# Mutating a minibinder against a Loa loa DB domain protein

The target is the domain of unknown function DB domain-containing protein from Loa loa.

Target sequence: MLVVPGLSIHPLSQFFSVCGTVDAEFAPCVQKEIADQIFYDCCKLYIKPECHELCRYETNRDMAQLLLLEIFHTKKCSLDNVPAVLYCASQNRDNRLCCRQFGLTSGKLGVRREFLRMCDPFHFYIPMLRDYDFVCLSNWNIIMYCHHGGLMY

Starting minibinder: SRIERLADVIVKFVKEKQPELTQEEYDQLKKEQVEIAESGDYEFVKKYLRKILKDEDDVKHVLRLTMIIQ

Co-folded model of the target and the binder:
Amino acid sequence: MLVVPGLSIHPLSQFFSVCGTVDAEFAPCVQKEIADQIFYDCCKLYIKPECHELCRYETNRDMAQLLLLEIFHTKKCSLDNVPAVLYCASQNRDNRLCCRQFGLTSGKLGVRREFLRMCDPFHFYIPMLRDYDFVCLSNWNIIMYCHHGGLMY
Amino acid sequence: SRIERLADVIVKFVKEKQPELTQEEYDQLKKEQVEIAESGDYEFVKKYLRKILKDEDDVKHVLRLTMIIQ
């Protein structure tokens, strides 16, 4: 009989959660400083320097919204660069399960499926953002949390 | 006050694009930016933006910023 070592039974789940899994609420396996560097290094290869301020895993909702508003208000970085930023953040991983678990489906405009594409930009090519996609950017913190949590060493 | 702080950024952009608007028009814009968080009625905000902004590209830009701050 095969038993999975370290798998938590319900009363023990809080003691044996493996990073980056549903049971750990996708807590990251890669430390933020290292993750941010990986993200930024990808951005240096594919994205214009004026957009590089986006290239960190900002998971605080207020700070993420201010970051986006400041960059796009000043037109320092065009909103057309968001798909490339998402590509770099994802590191070629599908993080839709995390995004679904954290409720990236509460868009008032009914664009739930397009929200999930932002959590898997490698497999769902996003050539440009449509107007409905910008509602999803209000959840930048969730998208970044899930992409960070999906990183593997 | 997060919504009010973010709404002030949007009003500043509109002032730069349409400096001829009245203070009442800017105040109304800020009020609508704050209230959209409760209503979710982006078509209502778009109609107002079209009344005060001459350039459709500016309407689109401001609407996109409005969506981001939700």

All structures and binding outcomes here were computed, and none was measured in an experiment.

## 1. V9→Y/I68→W

As a variant of the starting design, which was the first baseline, V9→Y/I68→W was predicted to be a weaker binder. V9, in the binder's first helix, had rested against target L69 and H73. I68, in its fourth helix, had packed against target L68, F72 and L137 and made a backbone hydrogen bond to Q65. The mutant could not be placed reliably on the target. Large aromatic rings may have crowded sites that suited compact side chains, but neither mutation could be blamed individually.

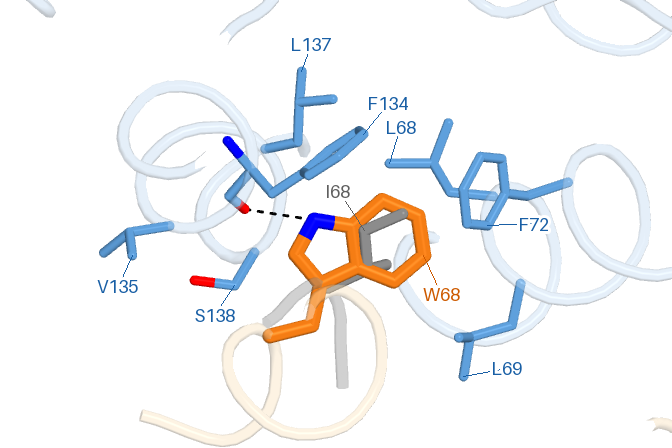
Binder I68→W near target L68, F72, F134 and L137, with the old side chain gray, the new one orange and target residues blue. Here and below, any dashes link polar atoms that lie close in one sampled model; a bond that most other predictions lack is treated as absent in the text.

## 2. R64→Y

With R64→Y, predicted binding went down. R64, in the binder's fourth helix, had done two jobs, lying against target L79 and F134 while forming a salt bridge with D131. Tyrosine has no positive charge, and its rigid ring may have held the hydroxyl poorly for a hydrogen bond to that aspartate. No dependable pose emerged to check this against.

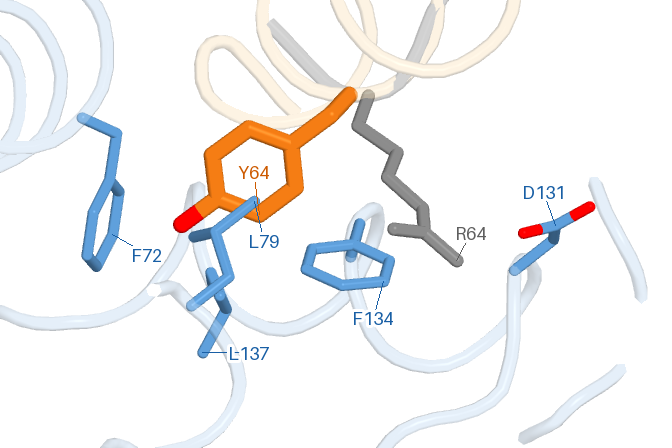
Binder R64→Y laid onto the earlier design's pose, near target L79, D131 and F134.

## 3. R2→Y/L6→I

With R2→Y/L6→I in place, the binder plausibly bound worse, according to the prediction. Both positions are in the first helix. Binder R2 had formed a salt bridge with target D62 and a hydrogen bond to Q65, despite lying near the positive R61, and binder L6 had packed against target L66 and L69. The mutant's placement was uncertain. Losing the arginine's polar contacts could have been responsible, as could isoleucine's branching closer to the backbone.

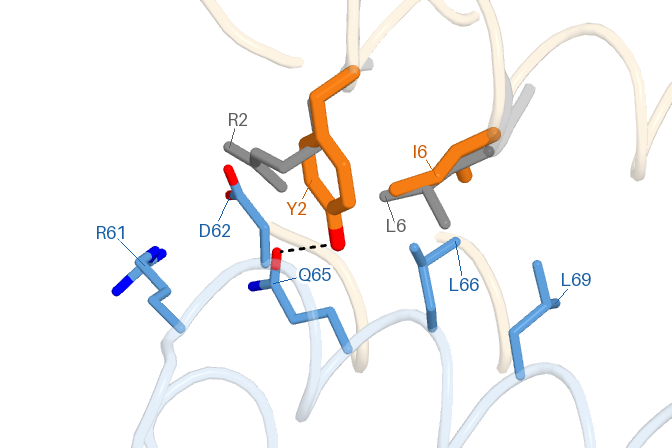
Binder R2→Y/L6→I beside target R61, D62, Q65, L66 and L69.

## 4. H61→K/R64→M

What H61→K/R64→M produced was weaker predicted binding. Binder H61, in the fourth helix, had only grazed target F72 and K75, so lysine there risked bringing like charges together. Methionine at binder position 64 kept a long, flexible chain but could not replace the salt bridge to target D131. Either might have hurt, and the model offered no trustworthy complex.

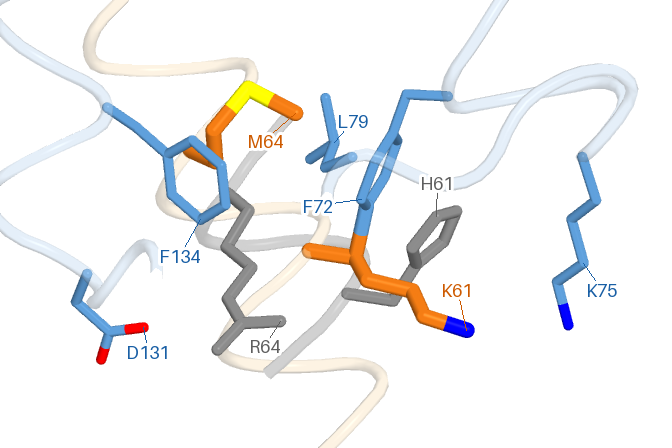
Binder H61→K/R64→M near target F72, K75, L79, D131 and F134.

## 5. V9→E

The predicted outcome for V9→E, compared with the baseline, was a gain. Binder V9 had touched target L69 and H73, whereas the glutamate touched only L69. Glutamate generally suits a helix better than valine does, and its methylenes can lie against a leucine, but the contacts themselves did not explain the improvement. This mutant became the baseline.

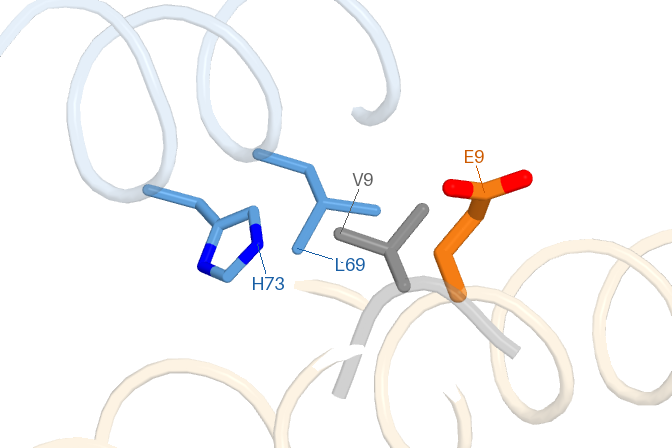
Binder V9→E next to target L69 and H73.

## 6. R64→P

With R64→P, the modelled complex seemed much more loosely bound, and it had no well-defined pose. Proline could offer neither the binder arginine's salt bridge to target D131 nor its long reach across L79 and F134. It also lacks a backbone NH, so it may have distorted the fourth helix as well.

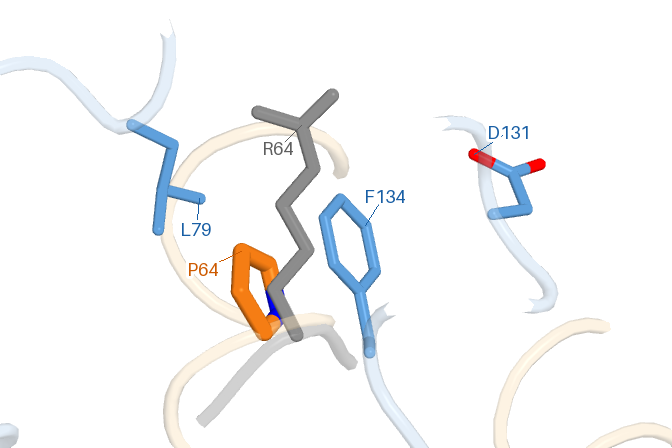
Binder R64→P with target L79, D131 and F134.

## 7. R64→L

As a variant of the baseline, R64→L was expected to be a far weaker binder. Leucine is comfortable in a helix and might have suited target L79 and F134, but it has nothing polar to offer D131. No reliable binding arrangement was found. The result suggested that hydrophobic packing alone was not enough at binder position 64.

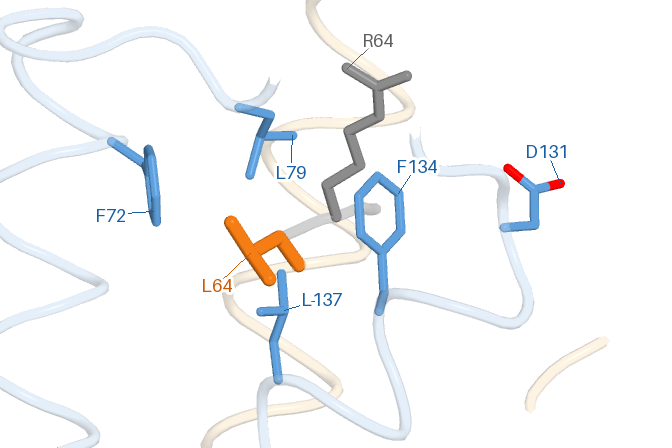
Binder R64→L among target F72, L79, D131, F134 and L137.

## 8. R64→H

For R64→H, computed binding went up by a large margin. The binder's histidine kept the packing against target L79 and F134, lay against D131, and replaced the salt bridge with a hydrogen bond to that aspartate. Given the results with tyrosine, methionine, proline and leucine, the site seemed to want a well-positioned hydrogen bond donor that could also pack, and a compact imidazole provides both.

The rest of the interface adjusted too. Binder H61 gained packing and a hydrogen bond with target H73, and binder R2 reached target L66. Meanwhile binder L6 lost target L66, and binder E9 and I69 lost their packing against target L69. R64→H was carried forward along with E9.

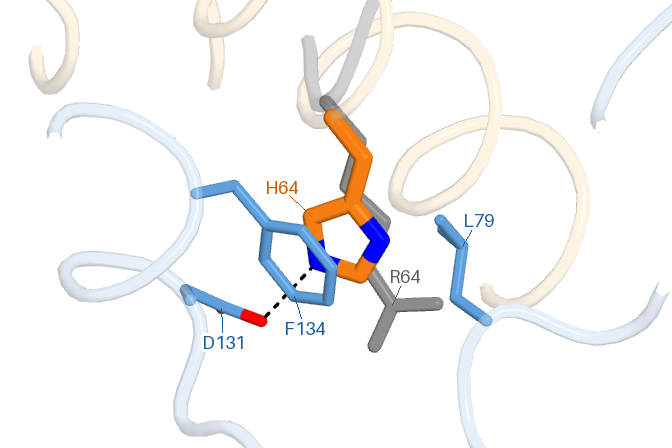
Binder R64→H beside target L79, D131 and F134.

## 9. I36→A

With I36→A in place, the model suggested that the binder bound better. Position 36, in the binder's second helix, had no consistent contact with the target before or after, so any effect was presumably indirect, perhaps through the way the helices settled together.

Binder R5 gained a salt bridge to target D62, binder L6 reached target Q65, and binder R2 swapped its packing against target L66 for R61. Binder I68 lost contact with target L137, and binder I69 with target Q65. These mixed changes gave no clear explanation. A36 joined the baseline.

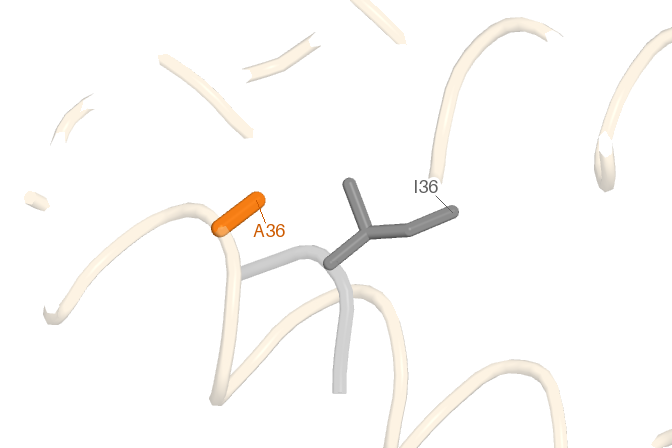
Binder I36→A, with no target residue close enough to be drawn.

## 10. S39→Q/L65→Y

S39→Q/L65→Y produced much weaker predicted binding. S39, in the binder's second helix, had just brushed target L109, while L65, in the fourth, had packed against target L69. The mutant had no convincing pose. Tyrosine may have been too bulky for that leucine-to-leucine contact, although the longer glutamine could also have contributed.

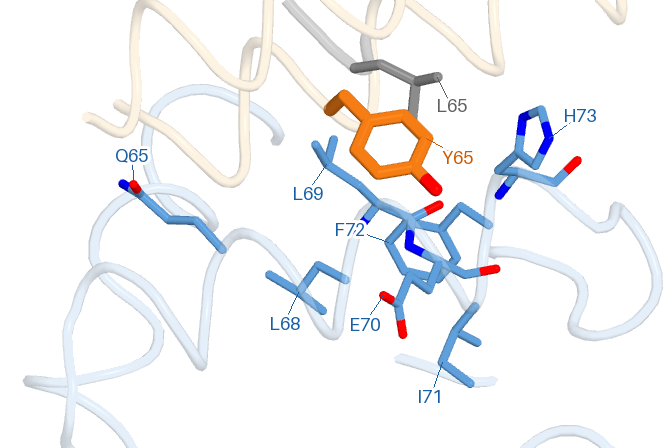
Binder L65→Y laid onto the earlier design's pose, near target Q65, L69, F72 and H73.

## 11. E9→V/V62→Y

Against the baseline, the computed outcome for E9→V/V62→Y was a gain. By this stage binder E9 only skimmed target L66 and L69, and the restored valine packed against both. In the binder's fourth helix, V62 had made no lasting target contact, whereas the longer tyrosine reached target H73.

Both changes made chemical sense, with an aliphatic group against leucines and an aromatic ring against a histidine, but their contributions could not be separated. Since glutamate had earlier beaten valine at position 9, either the preference depended on the surroundings or Y62 outweighed a cost there. Both mutations entered the baseline, alongside A36 and H64.

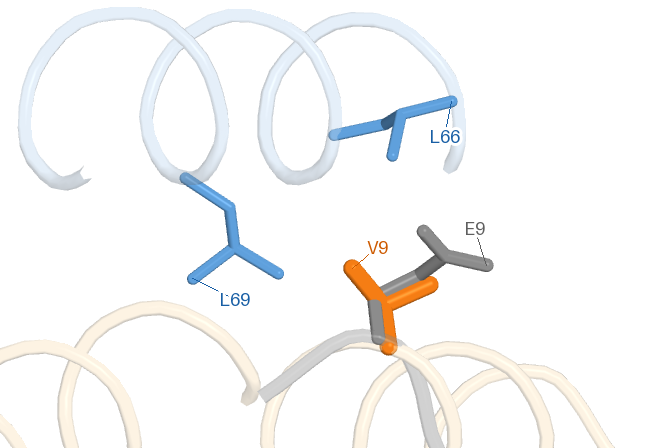
Binder E9→V facing target L66 and L69.

## 12. F13→T

With F13→T, the predicted complex seemed far more loosely bound. The ring of F13, in the binder's first helix, had covered target L69, E70 and H73. Threonine kept no stable contact, probably because it was too short to span that surface.

The binder also shifted on the target. Its R2 moved away from target R61 and lost the hydrogen bond to Q65, finding L66 and the backbone of D62 instead, while binder Y42 met target Y132. The phenylalanine thus appeared to help hold the whole binder in position.

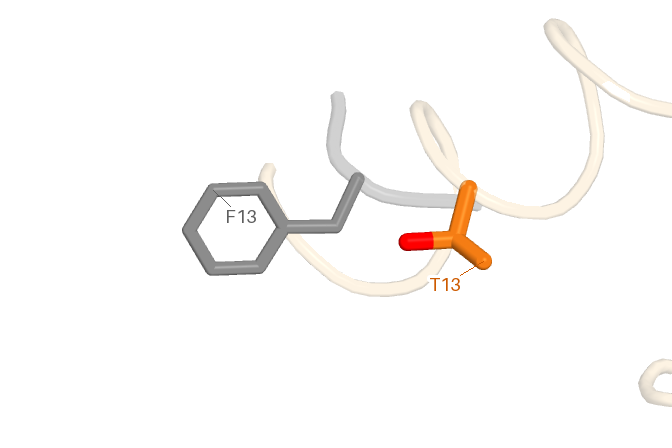
Binder F13→T, with the old binder laid onto the new pose and no target residue close enough to be drawn.

## 13. I69→Y

Relative to the baseline, I69→Y was modelled as a much weaker binder. I69, at the end of the binder's fourth helix, had packed against target L69, a leucine also contacted by several residues of the first helix. A long ring with a polar tip may not have fitted into that shared space, though the mutant's pose was too uncertain to show it.

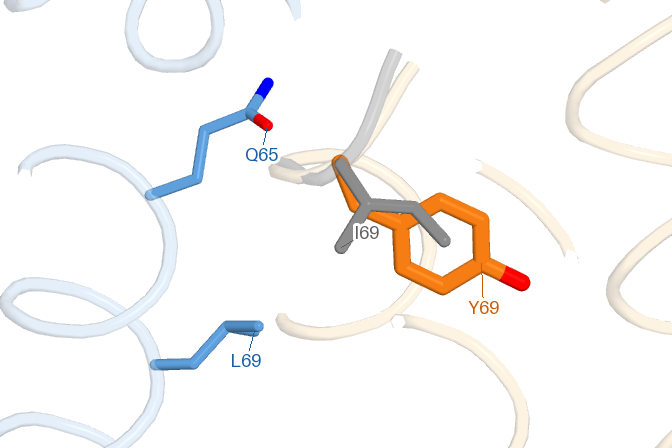
Binder I69→Y near target Q65 and L69.

## 14. R2→F

For R2→F, expected binding dropped sharply. In the baseline, binder R2 lay against target R61, D62 and Q65 and hydrogen-bonded to Q65. Phenylalanine retained only the contact with D62. Binder V9 also lost target L66 and binder I68 lost its packing against target Q65, although binder Y42 gained target V135.

Removing the positive charge near target R61 evidently did not make up for this. As the earlier tyrosine-containing mutant had hinted, this polar patch seemed to suit a flexible hydrogen bond donor better than an aromatic ring.

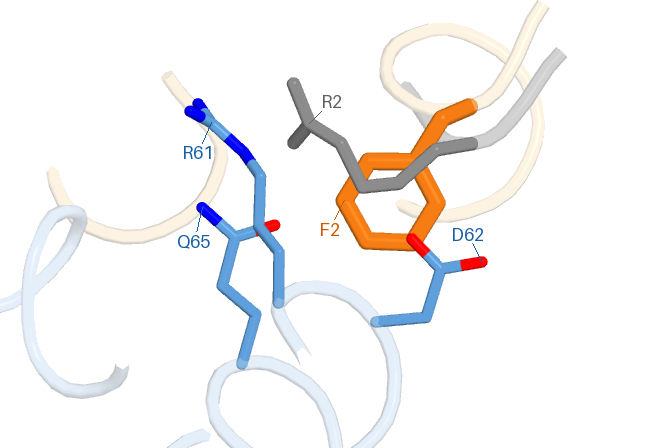
Binder R2→F beside target R61, D62 and Q65.

## 15. L6→F

With L6→F in place, the binder was predicted to bind worse. Binder L6 had nestled against target Q65, L66 and L69, and phenylalanine kept those contacts while adding D62. However, binder V9 lost target L66, binder I68 lost its packing against target Q65, and binder Q70 lost a hydrogen bond to the backbone of target L109. Binder Y42 picked up target V135. The larger ring may have gained local contact at the expense of the fit elsewhere.

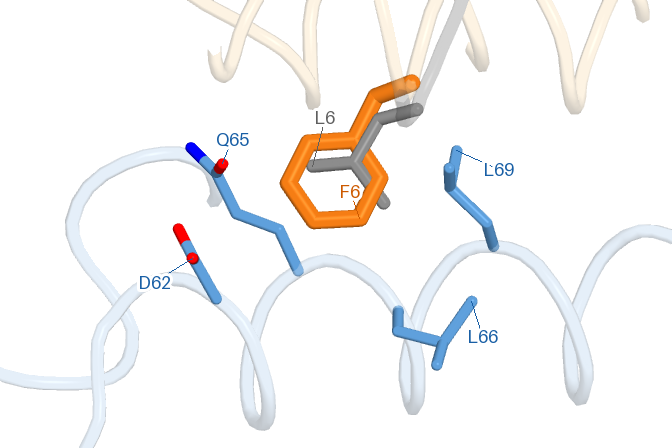
Binder L6→F against target D62, Q65, L66 and L69.

## 16. R5→K

What R5→K produced in the model was weaker binding. R5, in the binder's first helix, had formed a salt bridge with target D62. Lysine preserved the charge but made no persistent contact with the target. Arginine's slightly longer reach and broad guanidinium group probably made it the better partner for this aspartate.

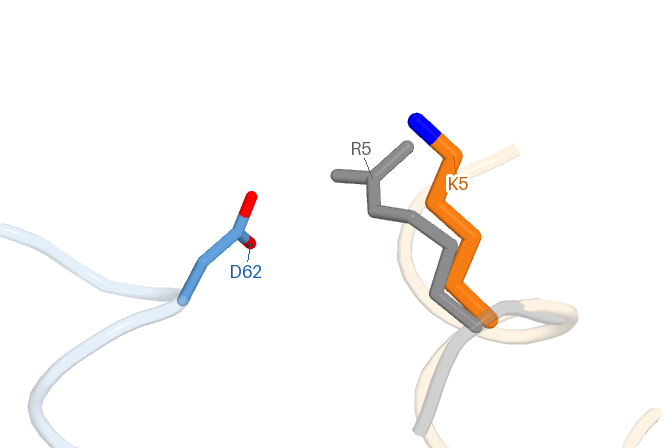
Binder R5→K with target D62.

## 17. M67→K

The predicted outcome for M67→K, set against the baseline, was a large loss. M67, in the binder's fourth helix, had lain across target D131, F134 and V135. Lysine is similarly long and flexible and might have paired with D131, yet the mutant had no credible pose. The likely cost was placing a charged group against the nonpolar F134 and V135.

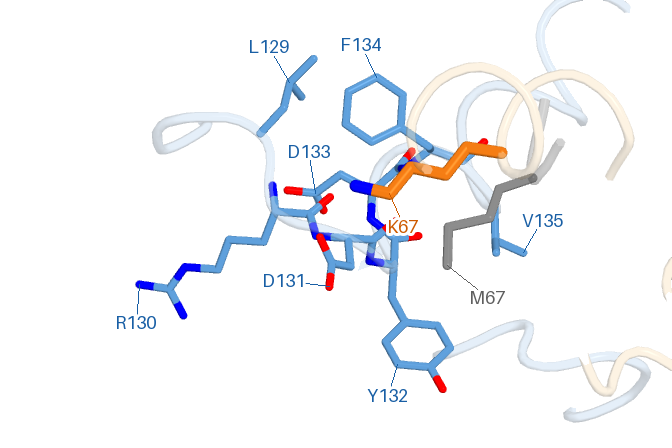
Binder M67→K laid onto the earlier design's pose, near target D131, F134 and V135.

## 18. I68→T

With I68→T, the computed complex seemed much less tightly bound. Binder I68 had been surrounded by target Q65, L68, L69, F72 and F134, with its backbone hydrogen-bonded to Q65. Threonine keeps the branching but is smaller and more polar, so it probably underfilled this largely hydrophobic site. The mutant could not be positioned with confidence.

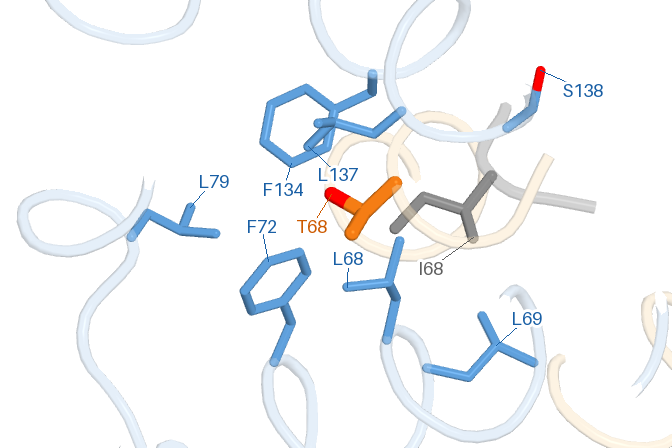
Binder I68→T laid onto the earlier design's pose, among target L68, L69, F72, F134 and L137.

## 19. R5→Y

As a variant of the baseline, R5→Y was a weaker binder in the prediction. The binder's salt bridge to target D62 disappeared, and tyrosine made only glancing contact with target L66. Binder Q70 also lost its packing and hydrogen bond with target L109, while binder Y42 gained target V135. As with lysine, the loss of the pairing with D62 was the simplest explanation.

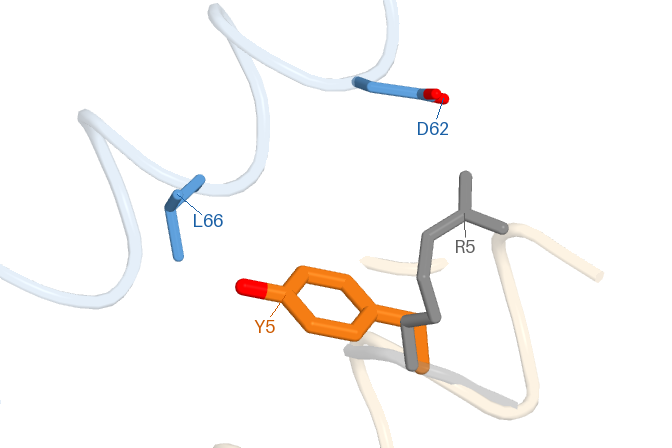
Binder R5→Y near target D62 and L66.

## The final design and what the target wants

The best design was mutant 11, which differed from the start by I36→A/V62→Y/R64→H, position 9 having returned to valine. It was predicted to bind far better than the starting design, with a confidently modelled interface.

Final sequence: SRIERLADVIVKFVKEKQPELTQEEYDQLKKEQVEAAESGDYEFVKKYLRKILKDEDDVKHYLHLTMIIQ

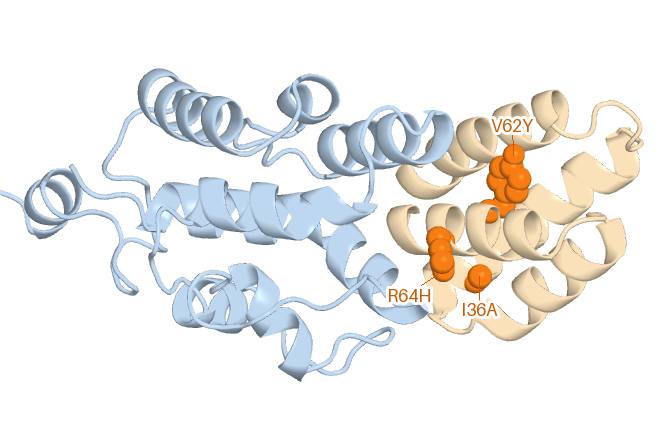
The final complex, with the target pale blue, the binder pale orange and the side chains that differ from the start as orange spheres.

The predictions favored a closely fitted hydrophobic center, carried by the binder's first and fourth helices. Binder L6, V9, I10, F13, L65, I68 and I69 gathered around target L69, while binder M67 and I68 covered target F134. The preferred side chains were a broad ring at binder position 13, aliphatic residues at 6, 68 and 69, and an uncharged, nonpolar chain at 67. Position 9 accepted valine or glutamate.

Around that center, the predictions favored specific polar partners: arginine at binder position 2 for target Q65, arginine at 5 for target D62, and histidine at 64 for target D131, which gave the largest single improvement. Binder H61 and Y62 met target H73, and binder Q70 hydrogen-bonded to target R61, Q65 and L109, though these contacts were not tested in isolation. Away from the interface, alanine was preferred to isoleucine at binder position 36.

The changes to avoid, on these predictions, were aromatic rings at binder positions 2, 5, 6 and 69, threonine at 13 or 68, lysine at 5 or 67, and any side chain at 64 unable to make a well-placed polar contact with target D131.